# Exploring a minibinder's interface with YpeA

An arginine sits among the greasy side chains at one site on YpeA, a bacterial acetyltransferase, offering hydrogen bonds in otherwise oily surroundings. This site is the target of a 63-residue helical minibinder.

Target sequence: MQIRLANPADVPAMFRVRMSVNENKMTLDELKAIGVTPESLPEMLIGQGRGWVAEVDGEVTAFAMADAEEATIFALFVEPEVEGRGIGRRLMNAAEKWLAEMGCREVWLETDSNTAVRANGFYRYTGWTESQLQPDGQVKFIKRL

Starting binder: MTLFEFLDSFEEKYRENVSGPDEEKSLEFLMKELREKISSGSFKSIEDLSKKLLKIFLGRFSR

Modelled complex:
């Protein structure tokens, strides 16, 4: 298992991982049809954004994405088949380290309330503090770096 | 096309896959927040809003 920076060539695999772990409200084709273009994703991997992927046996099985302008880790996905191997923690650590290097002093993430309950031990163990329920049903966590 | 018209198109498509009152409530809150951001000038272009919508599509922590 290997963690590395995501690059534009990883975009198809990142979408595959994303689609494997949650019900999506729209397909990629539906997004394109209304003008929301995936071509913006490579731009999120450079400059004020970064992505990381985890490879198991040469296959991308997990990824994270962060945005230093917003001081957030806004995506973290691990395929069910590789859960419980510390992959999520390693991806989170990489993103936090990079956000700190970018000068972020406090960072945040949001997740749905069911995930917040199930993953509370993980967030607390890695230093995140639950804030409050957001108006859209998300739970915000914060961490000082 | 205006930013509001673009967002309306996204909402209309997204709603086709919403089921149950919890998902409806979540969509309503999301759309309200995005409309407030449009009104306050948070997005400079349709491209800016498109990037935000893509992040929402990709976002969420899993497991």
């Amino acid at each position: 298992m290997q963690i590395r920076l995501a690059n534009p060539a990883d975009v198809p695999a990142m979408f595959r991982v994303r689609m494997s772990v949650n019900e999506n409200k729209m397909t990629l084709d539906e997004l394109k049809a209304i003008g929301v273009t995936p071509e913006s994703l490579p731009e999120m991997l450079i400059g004020q954004g970064r992505g990381w992927v985890a490879e198991v046996d040469g296959e991308v099985t997990a990824f994270a994405m962060a945005d230093a302008e917003e001081a957030t880790i806004f995506a973290l996905f691990v395929e069910p088949e590789v859960e419980g191997r510390g992959i999520g923690r390693r991806l989170m650590n990489a993103a936090e380290k990079w956000l700190a290097e970018m000068g972020c002093r406090e960072v945040w993430l949001e997740t749905d309330s069911n995930t917040a309950v199930r993953a509370n031990g993980f967030y607390r163990y890695t230093g995140w503090t639950e804030s409050q329920l957001q108006p859209d049903g998300q739970v915000k966590f914060i961490k000082r770096l | 096309m205006t930013l509001f018209e673009f967002l309306d198109s996204f909402e209309e498509k997204y709603r086709e896959n919403v089921s149950g009152p919890d998902e409806e409530k979540s969509l309503e809150f999301l759309m309200k927040e995005l409309r407030e951001k449009i009104s306050s000038g948070s997005f400079k272009s349709i491209e800016d809003l498109s990037k935000k919508l893509l992040k929402i599509f990709l976002g969420r922590f899993s497991r």

That arginine, target Arg18, bonds to the backbone of the binder's third helix. The first helix lies against target Met26 and Ile34, and the second meets target Pro135 and Asp136.

Each trial makes substitutions in the best design so far. Structures and outcomes are computed rather than measured, so every verdict on binding is a prediction from a modeled interface.

## Trial 1: Phe29→Trp/Leu54→Phe

Q: What comes of enlarging binder residues 29 and 54?

A: The variant ranks worse and is dropped. Originally, Phe29 rests on target Pro135 and Asp136, and Leu54 on target Ser40, Leu41 and Met44. The variant cannot be placed reliably, so contacts offer no explanation.

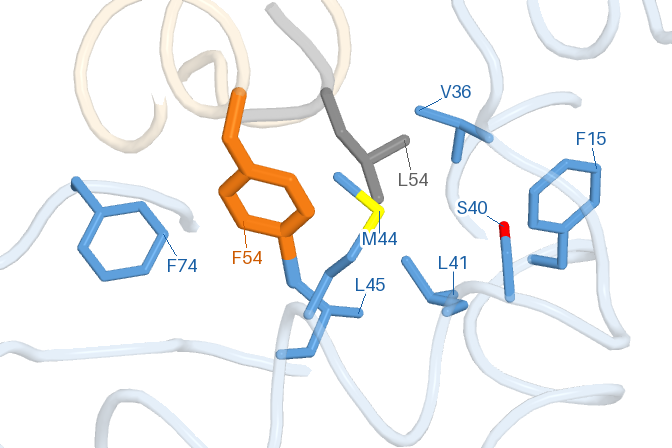
Leu54→Phe, with the old side chain gray, the new one orange, and target residues including Ser40, Leu41 and Met44 blue. Here and below, any dashes link polar atoms that lie close in one sampled model; a bond that most other predictions lack is treated as absent in the text.

## Trial 2: Phe10→Tyr/Asn17→His/Leu58→Trp/Phe61→Arg

Q: How do these substitutions toward both ends of the binder fare?

A: They are predicted to strengthen binding, and all carry forward. The pose shifts. In the third helix, Trp58 keeps leucine's contacts with target Phe15, Arg18 and Leu41 and reaches further, to Met14, Phe63 and Met65, suggesting a better-filled hydrophobic pocket. Tyr10 and Arg61 hydrogen-bond to the target backbone at Ile34 and Leu76 respectively, which phenylalanine side chains cannot do. No substitution can claim sole credit.

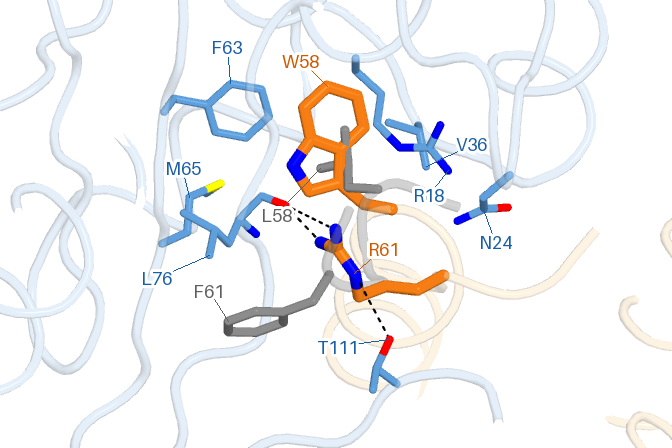
Leu58→Trp/Phe61→Arg with target Arg18, Phe63, Met65 and Leu76.

## Trial 3: Arg63→Asn

Q: What happens with a neutral residue at the binder's tip?

A: The ranking is about the same, and Arg63 stays. Arginine only grazes target Glu23, Asn24 and Lys25, while asparagine finds no lasting partner, so little seems at stake.

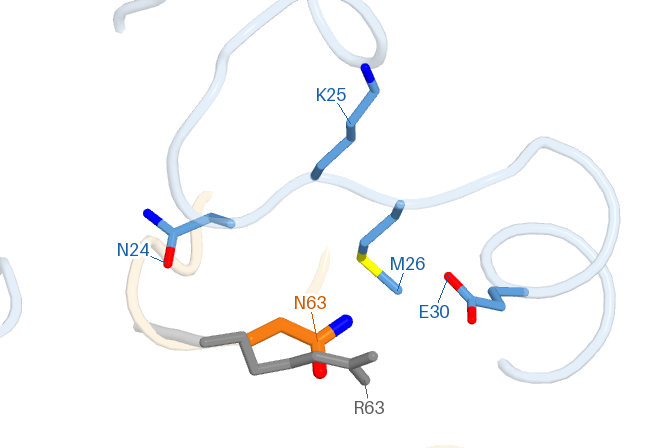
Arg63→Asn with target Asn24 and Lys25.

## Trial 4: Lys55→His

Q: How does histidine do at this third-helix position?

A: It is predicted to bind worse, so Lys55 remains. Lysine lies along target Met44 and Phe74 and forms salt bridges with target Asp67 and Glu70. Shorter and mostly neutral, histidine probably serves those acids poorly, though its placement is uncertain.

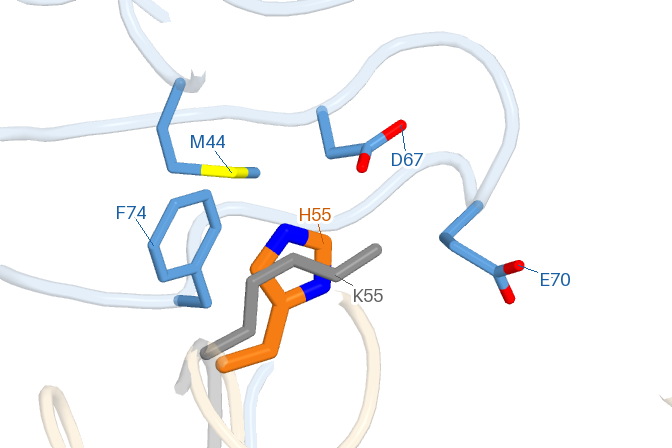
Lys55→His with target Met44, Asp67, Glu70 and Phe74.

## Trial 5: Tyr14→Trp/Phe29→Leu/Lys51→Arg/Lys52→Thr

Q: What follows from changing all three helices?

A: The variant ranks about level and is set aside. Trp14 adds target Met26, Leu29 keeps phenylalanine's partners, and Arg51 settles against target Met44. Thr52, however, gives up lysine's salt bridge to target Glu70. Gains and losses may cancel.

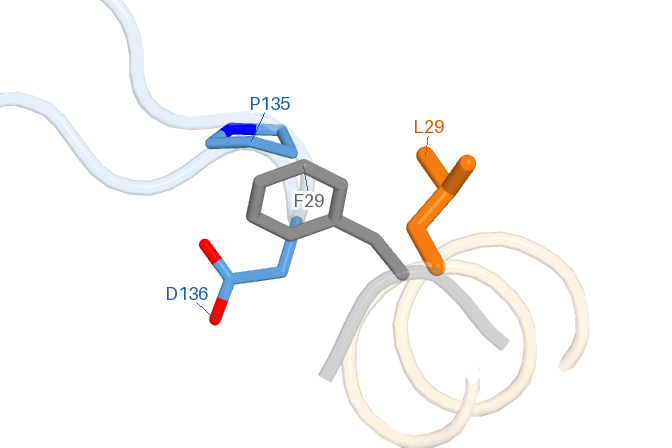
Phe29→Leu with target Pro135 and Asp136.

## Trial 6: Tyr14→Leu/Phe29→Tyr/Lys55→Arg/Trp58→Tyr

Q: How does the binder take these interface swaps?

A: It scores far below the best design so far, and they are discarded. No dependable pose emerges. Losing Trp58's fit in the pocket or Lys55's fit against the acids could matter, but neither is tested alone here.

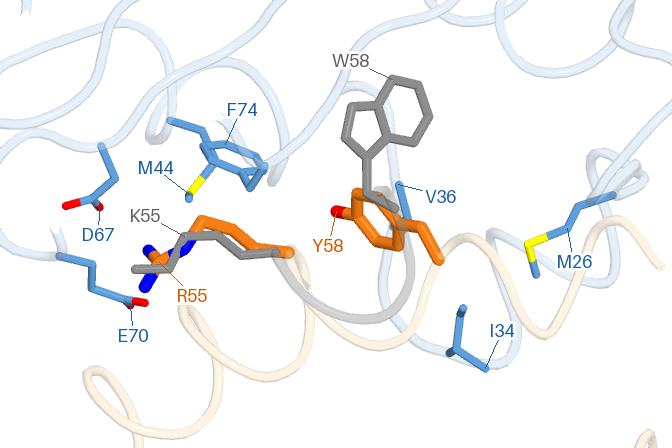
Trp58→Tyr/Lys55→Arg, laid onto the earlier design's pose, with target Val36, Met44, Asp67 and Glu70.

## Trial 7: Lys13→Leu/Pro21→Phe

Q: What do hydrophobic substitutions in the first helix and following loop do?

A: The design ranks better, and both are kept. Where Lys13 merely brushes target Ala33, Leu13 nestles against target Met26, Glu30, Leu31 and Ile34, a largely nonpolar patch that plausibly suits it. Neither residue at binder position 21 holds a contact. The pose also shifts, costing Tyr10 its hydrogen bond, so the cause is uncertain.

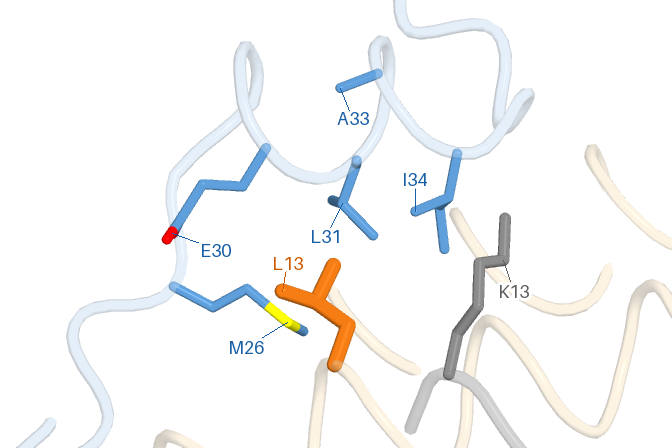
Lys13→Leu with target Met26, Glu30, Leu31 and Ile34.

## Trial 8: Arg60→Ala/Arg61→Asn

Q: What if these arginines in the binder's tail become neutral?

A: Predicted binding weakens, so both arginines stay. Ala60 loses the salt bridge to target Asp136, and Asn61 loses the hydrogen bond to target Leu76. The shorter side chains probably cannot reach these partners.

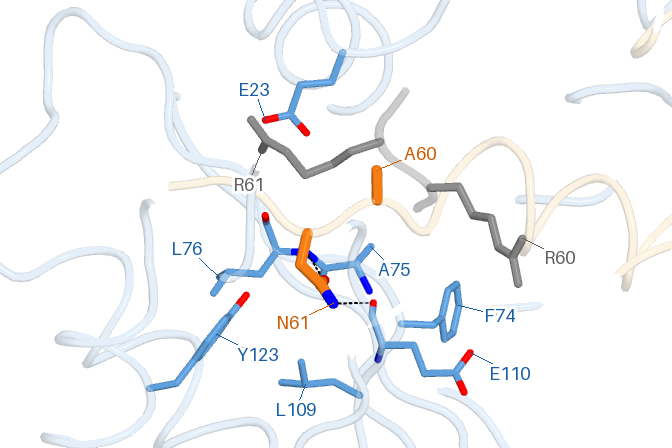
Arg60→Ala/Arg61→Asn, with the old binder laid onto the new pose, near target Phe74, Leu76 and Glu110.

## Trial 9: Leu54→Phe

Q: How does this third-helix substitution fare alone?

A: It ranks far better and is adopted. Like leucine, Phe54 touches target Val36, Ser40, Leu41 and Met44, but its broad ring may cover them more fully. The pose shifts, restoring binder Tyr10's hydrogen bond and Tyr14's contact with target Ile34.

The same substitution is part of the worse-ranked pair in trial 1, which suggests that either Trp29 or the earlier surrounding sequence is responsible there.

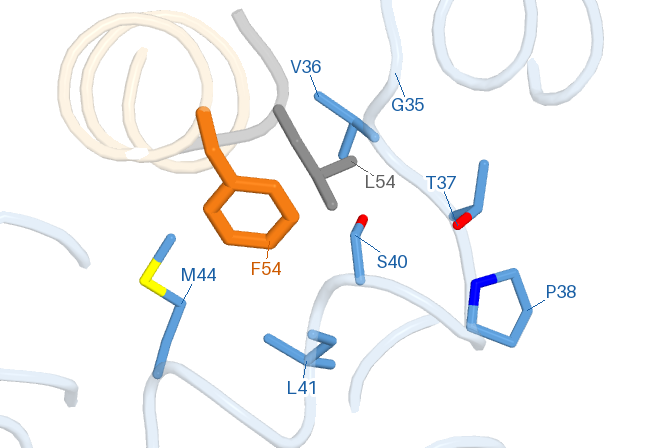
Leu54→Phe with target Val36, Ser40, Leu41 and Met44.

## Trial 10: Asp22→Met

Q: What does methionine do in the loop after the first helix?

A: It is predicted to bind better and carries forward. Neither side chain steadily touches the target, so direct contacts don't explain the gain. The loop may settle differently, since binder Phe21 now meets target Met26.

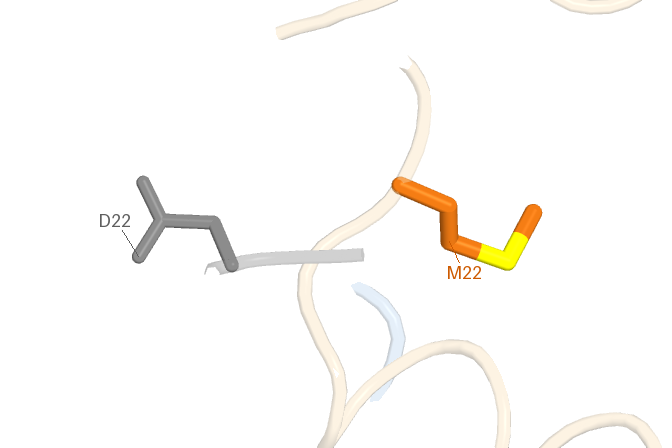
Asp22→Met, with the old binder laid onto the new pose and no target residue close enough to draw.

## Trial 11: Phe29→Met

Q: What if a flexible chain replaces this second-helix ring?

A: The ranking hardly moves, and Phe29 stays. Both side chains lean on target Pro135 and Asp136, so this contact apparently needs no aromatic ring.

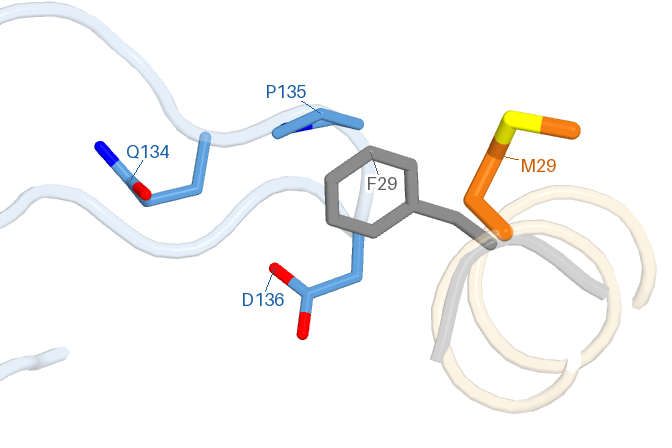
Phe29→Met with target Gln134, Pro135 and Asp136.

## Trial 12: Leu13→Ile

Q: How does leucine's isomer do in the first helix?

A: It scores about level, leaving Leu13 in place. In the current pose, leucine only skims target Ala33 and Ile34. Isoleucine sits against Ala33, but binder Arg61 loses its hydrogen bond, perhaps offsetting any gain.

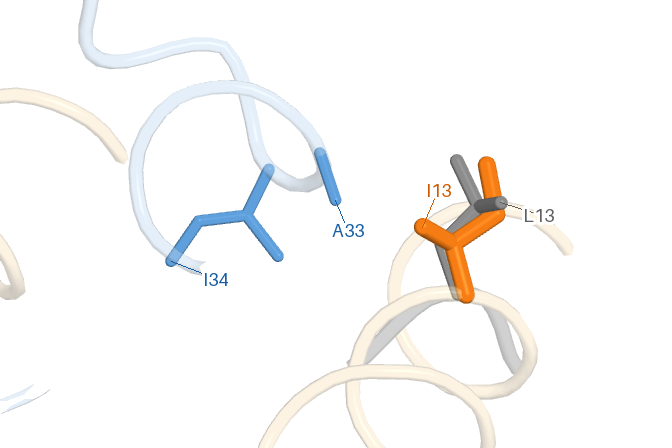
Leu13→Ile with target Ala33 and Ile34.

## Trial 13: Ser19→Arg

Q: What comes of a positive charge at this loop position?

A: Predicted binding is essentially unchanged, so Ser19 remains. Both residues bond to target Glu30 through their own backbone, which may be why the side chain matters little.

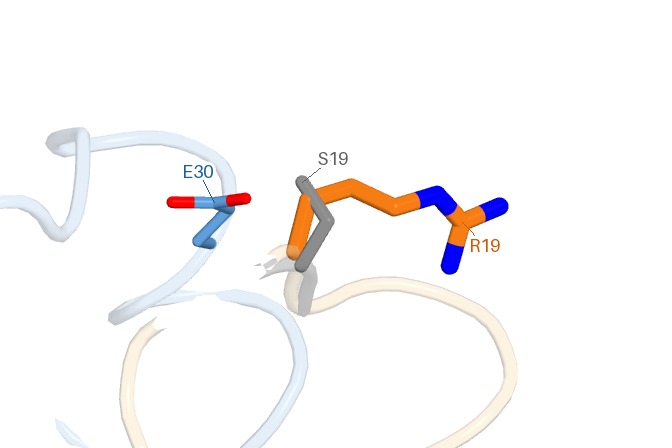
Ser19→Arg with target Glu30.

## Trial 14: Phe21→Met/Arg61→Ala

Q: How do these loop and tail substitutions fare?

A: The pair ranks worse and is dropped. Met21 lacks the ring's contact with target Met26, and Ala61 cannot donate arginine's hydrogen bond to target Leu76. Either loss could account for the result.

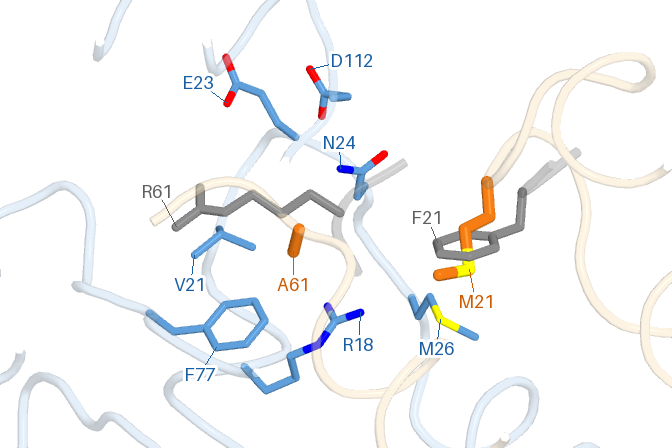
Phe21→Met/Arg61→Ala with target Glu23, Asn24, Met26 and Phe77.

## Trial 15: His17→Arg/Lys55→Ile

Q: What if the first helix gains a charge and the third loses one?

A: This is predicted to weaken binding, and neither substitution is kept. Arg17 touches target Ala33 just as histidine does. Ile55 retains lysine's packing but loses the salt bridges to target Asp67 and Glu70. Together with trial 4, this suggests that the charge matters.

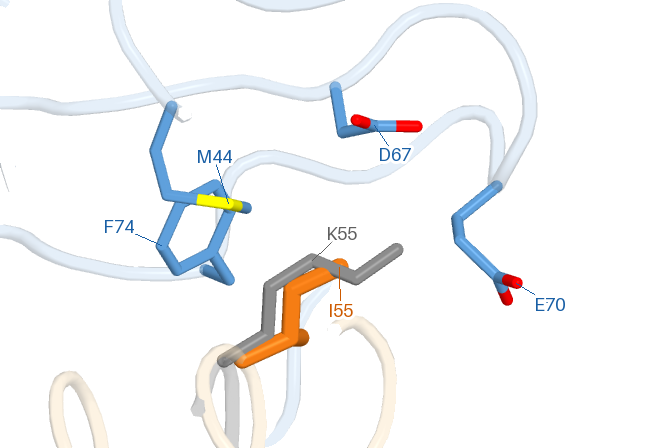
Lys55→Ile with target Met44, Asp67, Glu70 and Phe74.

## Trial 16: Phe29→Arg/Arg60→Lys

Q: What follows from these swaps in the second helix and tail?

A: The variant scores below the best design so far and is set aside. Arg29 loses contact with target Pro135. Lys60, though still positive, lacks arginine's salt bridges to target Glu110 and Asp136. Arginine's forked head may span those acids better, although its effect is not isolated.

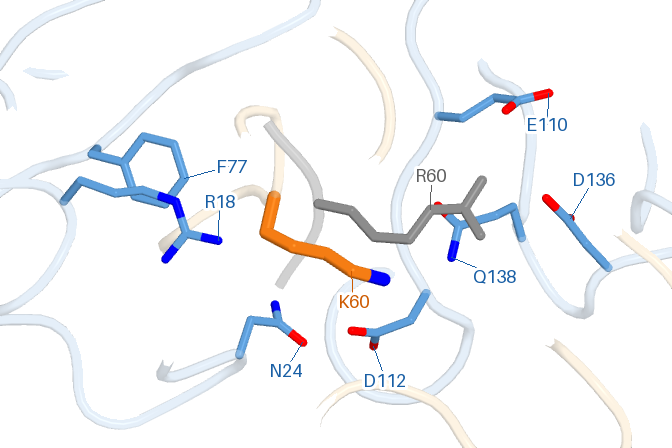
Arg60→Lys with target Asn24, Phe77, Glu110 and Asp136.

## Trial 17: Trp58→Glu

Q: How does an acid do near target Arg18?

A: It ranks far worse, and Trp58 stays. The model gives no trustworthy placement for the variant. Glutamate would probably leave tryptophan's pocket underfilled and bury a charge among nonpolar residues, a cost the nearby arginine seems unable to repay.

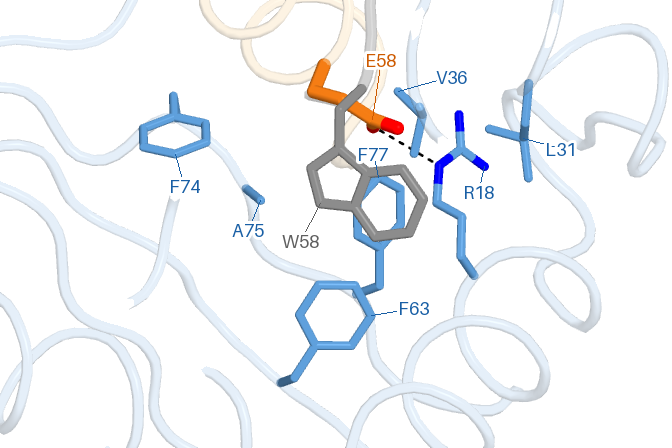
Trp58→Glu with target Arg18, Val36 and Phe63.

## Trial 18: Tyr14→Asp/His17→Leu

Q: What happens when these first-helix rings are replaced?

A: The design is predicted to bind far worse, so both rings remain. Tyr14 covers target Ile34, whereas Asp14 holds no contact, and Leu17 only grazes target Ala33, histidine's partner. A short acid likely suits this nonpolar surface poorly, but both substitutions may contribute.

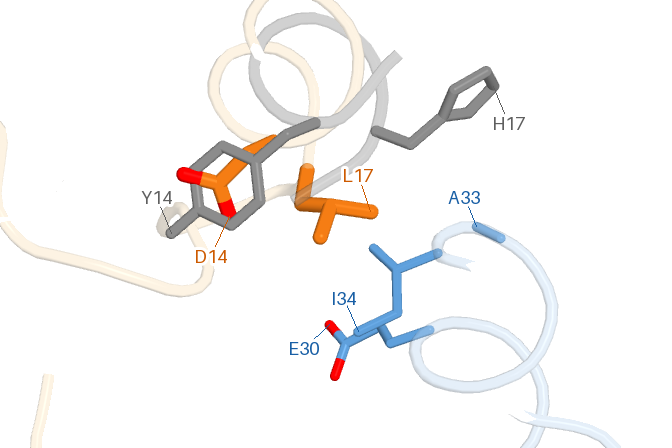
Tyr14→Asp/His17→Leu with target Glu30, Ala33 and Ile34.

## Trial 19: Arg61→Lys

Q: How does lysine fare at this tail position?

A: The two rank about equally, and Arg61 is retained. Lysine preserves the hydrogen bond to target Leu76 and the contact with target Phe77, so either long donor appears to serve.

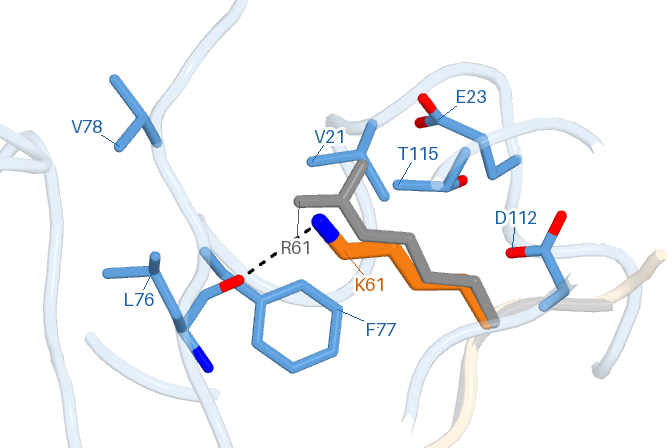
Arg61→Lys with target Leu76 and Phe77.

## The resulting design

The best design overall comes from trial 10 and ranks far better than the start, with a confidently predicted interface. It carries Phe10→Tyr/Lys13→Leu/Asn17→His/Pro21→Phe/Asp22→Met/Leu54→Phe/Leu58→Trp/Phe61→Arg.

Final binder: MTLFEFLDSYEELYREHVSGFMEEKSLEFLMKELREKISSGSFKSIEDLSKKLFKIFWGRRSR

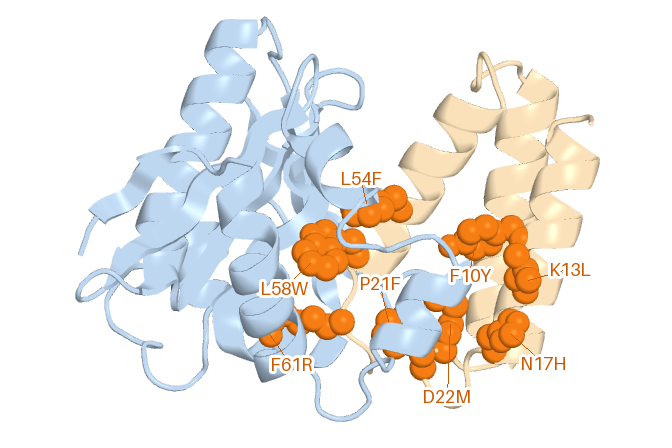
The final complex, with the target pale blue, the binder pale orange, and side chains that differ from the start as orange spheres.

## What YpeA wants from a binder

The predictions favor large aromatics on the binder's third helix: Phe54 against target Val36, Leu41 and Met44, and Trp58 in the pocket beside target Arg18. Around them, they favor long, positive side chains. Binder Lys55 pairs with target Asp67 and Glu70, binder Arg60 with target Glu110 and Asp136, and arginine or lysine at 61 bonds to the target backbone at Leu76.

On the first helix, the preferred design sets Tyr10 and Tyr14 against target Ile34. In the following loop, methionine outranks aspartate at 22 without any lasting contact. Binder positions 13, 19 and 63 allow some variation, and 29 accepts methionine as readily as phenylalanine.

The predictions argue against an acid at 58 or histidine at 55. Less certainly, because the evidence comes from combined substitutions, they also disfavor an acid at 14, isoleucine at 55, and short, neutral side chains at 60 and 61.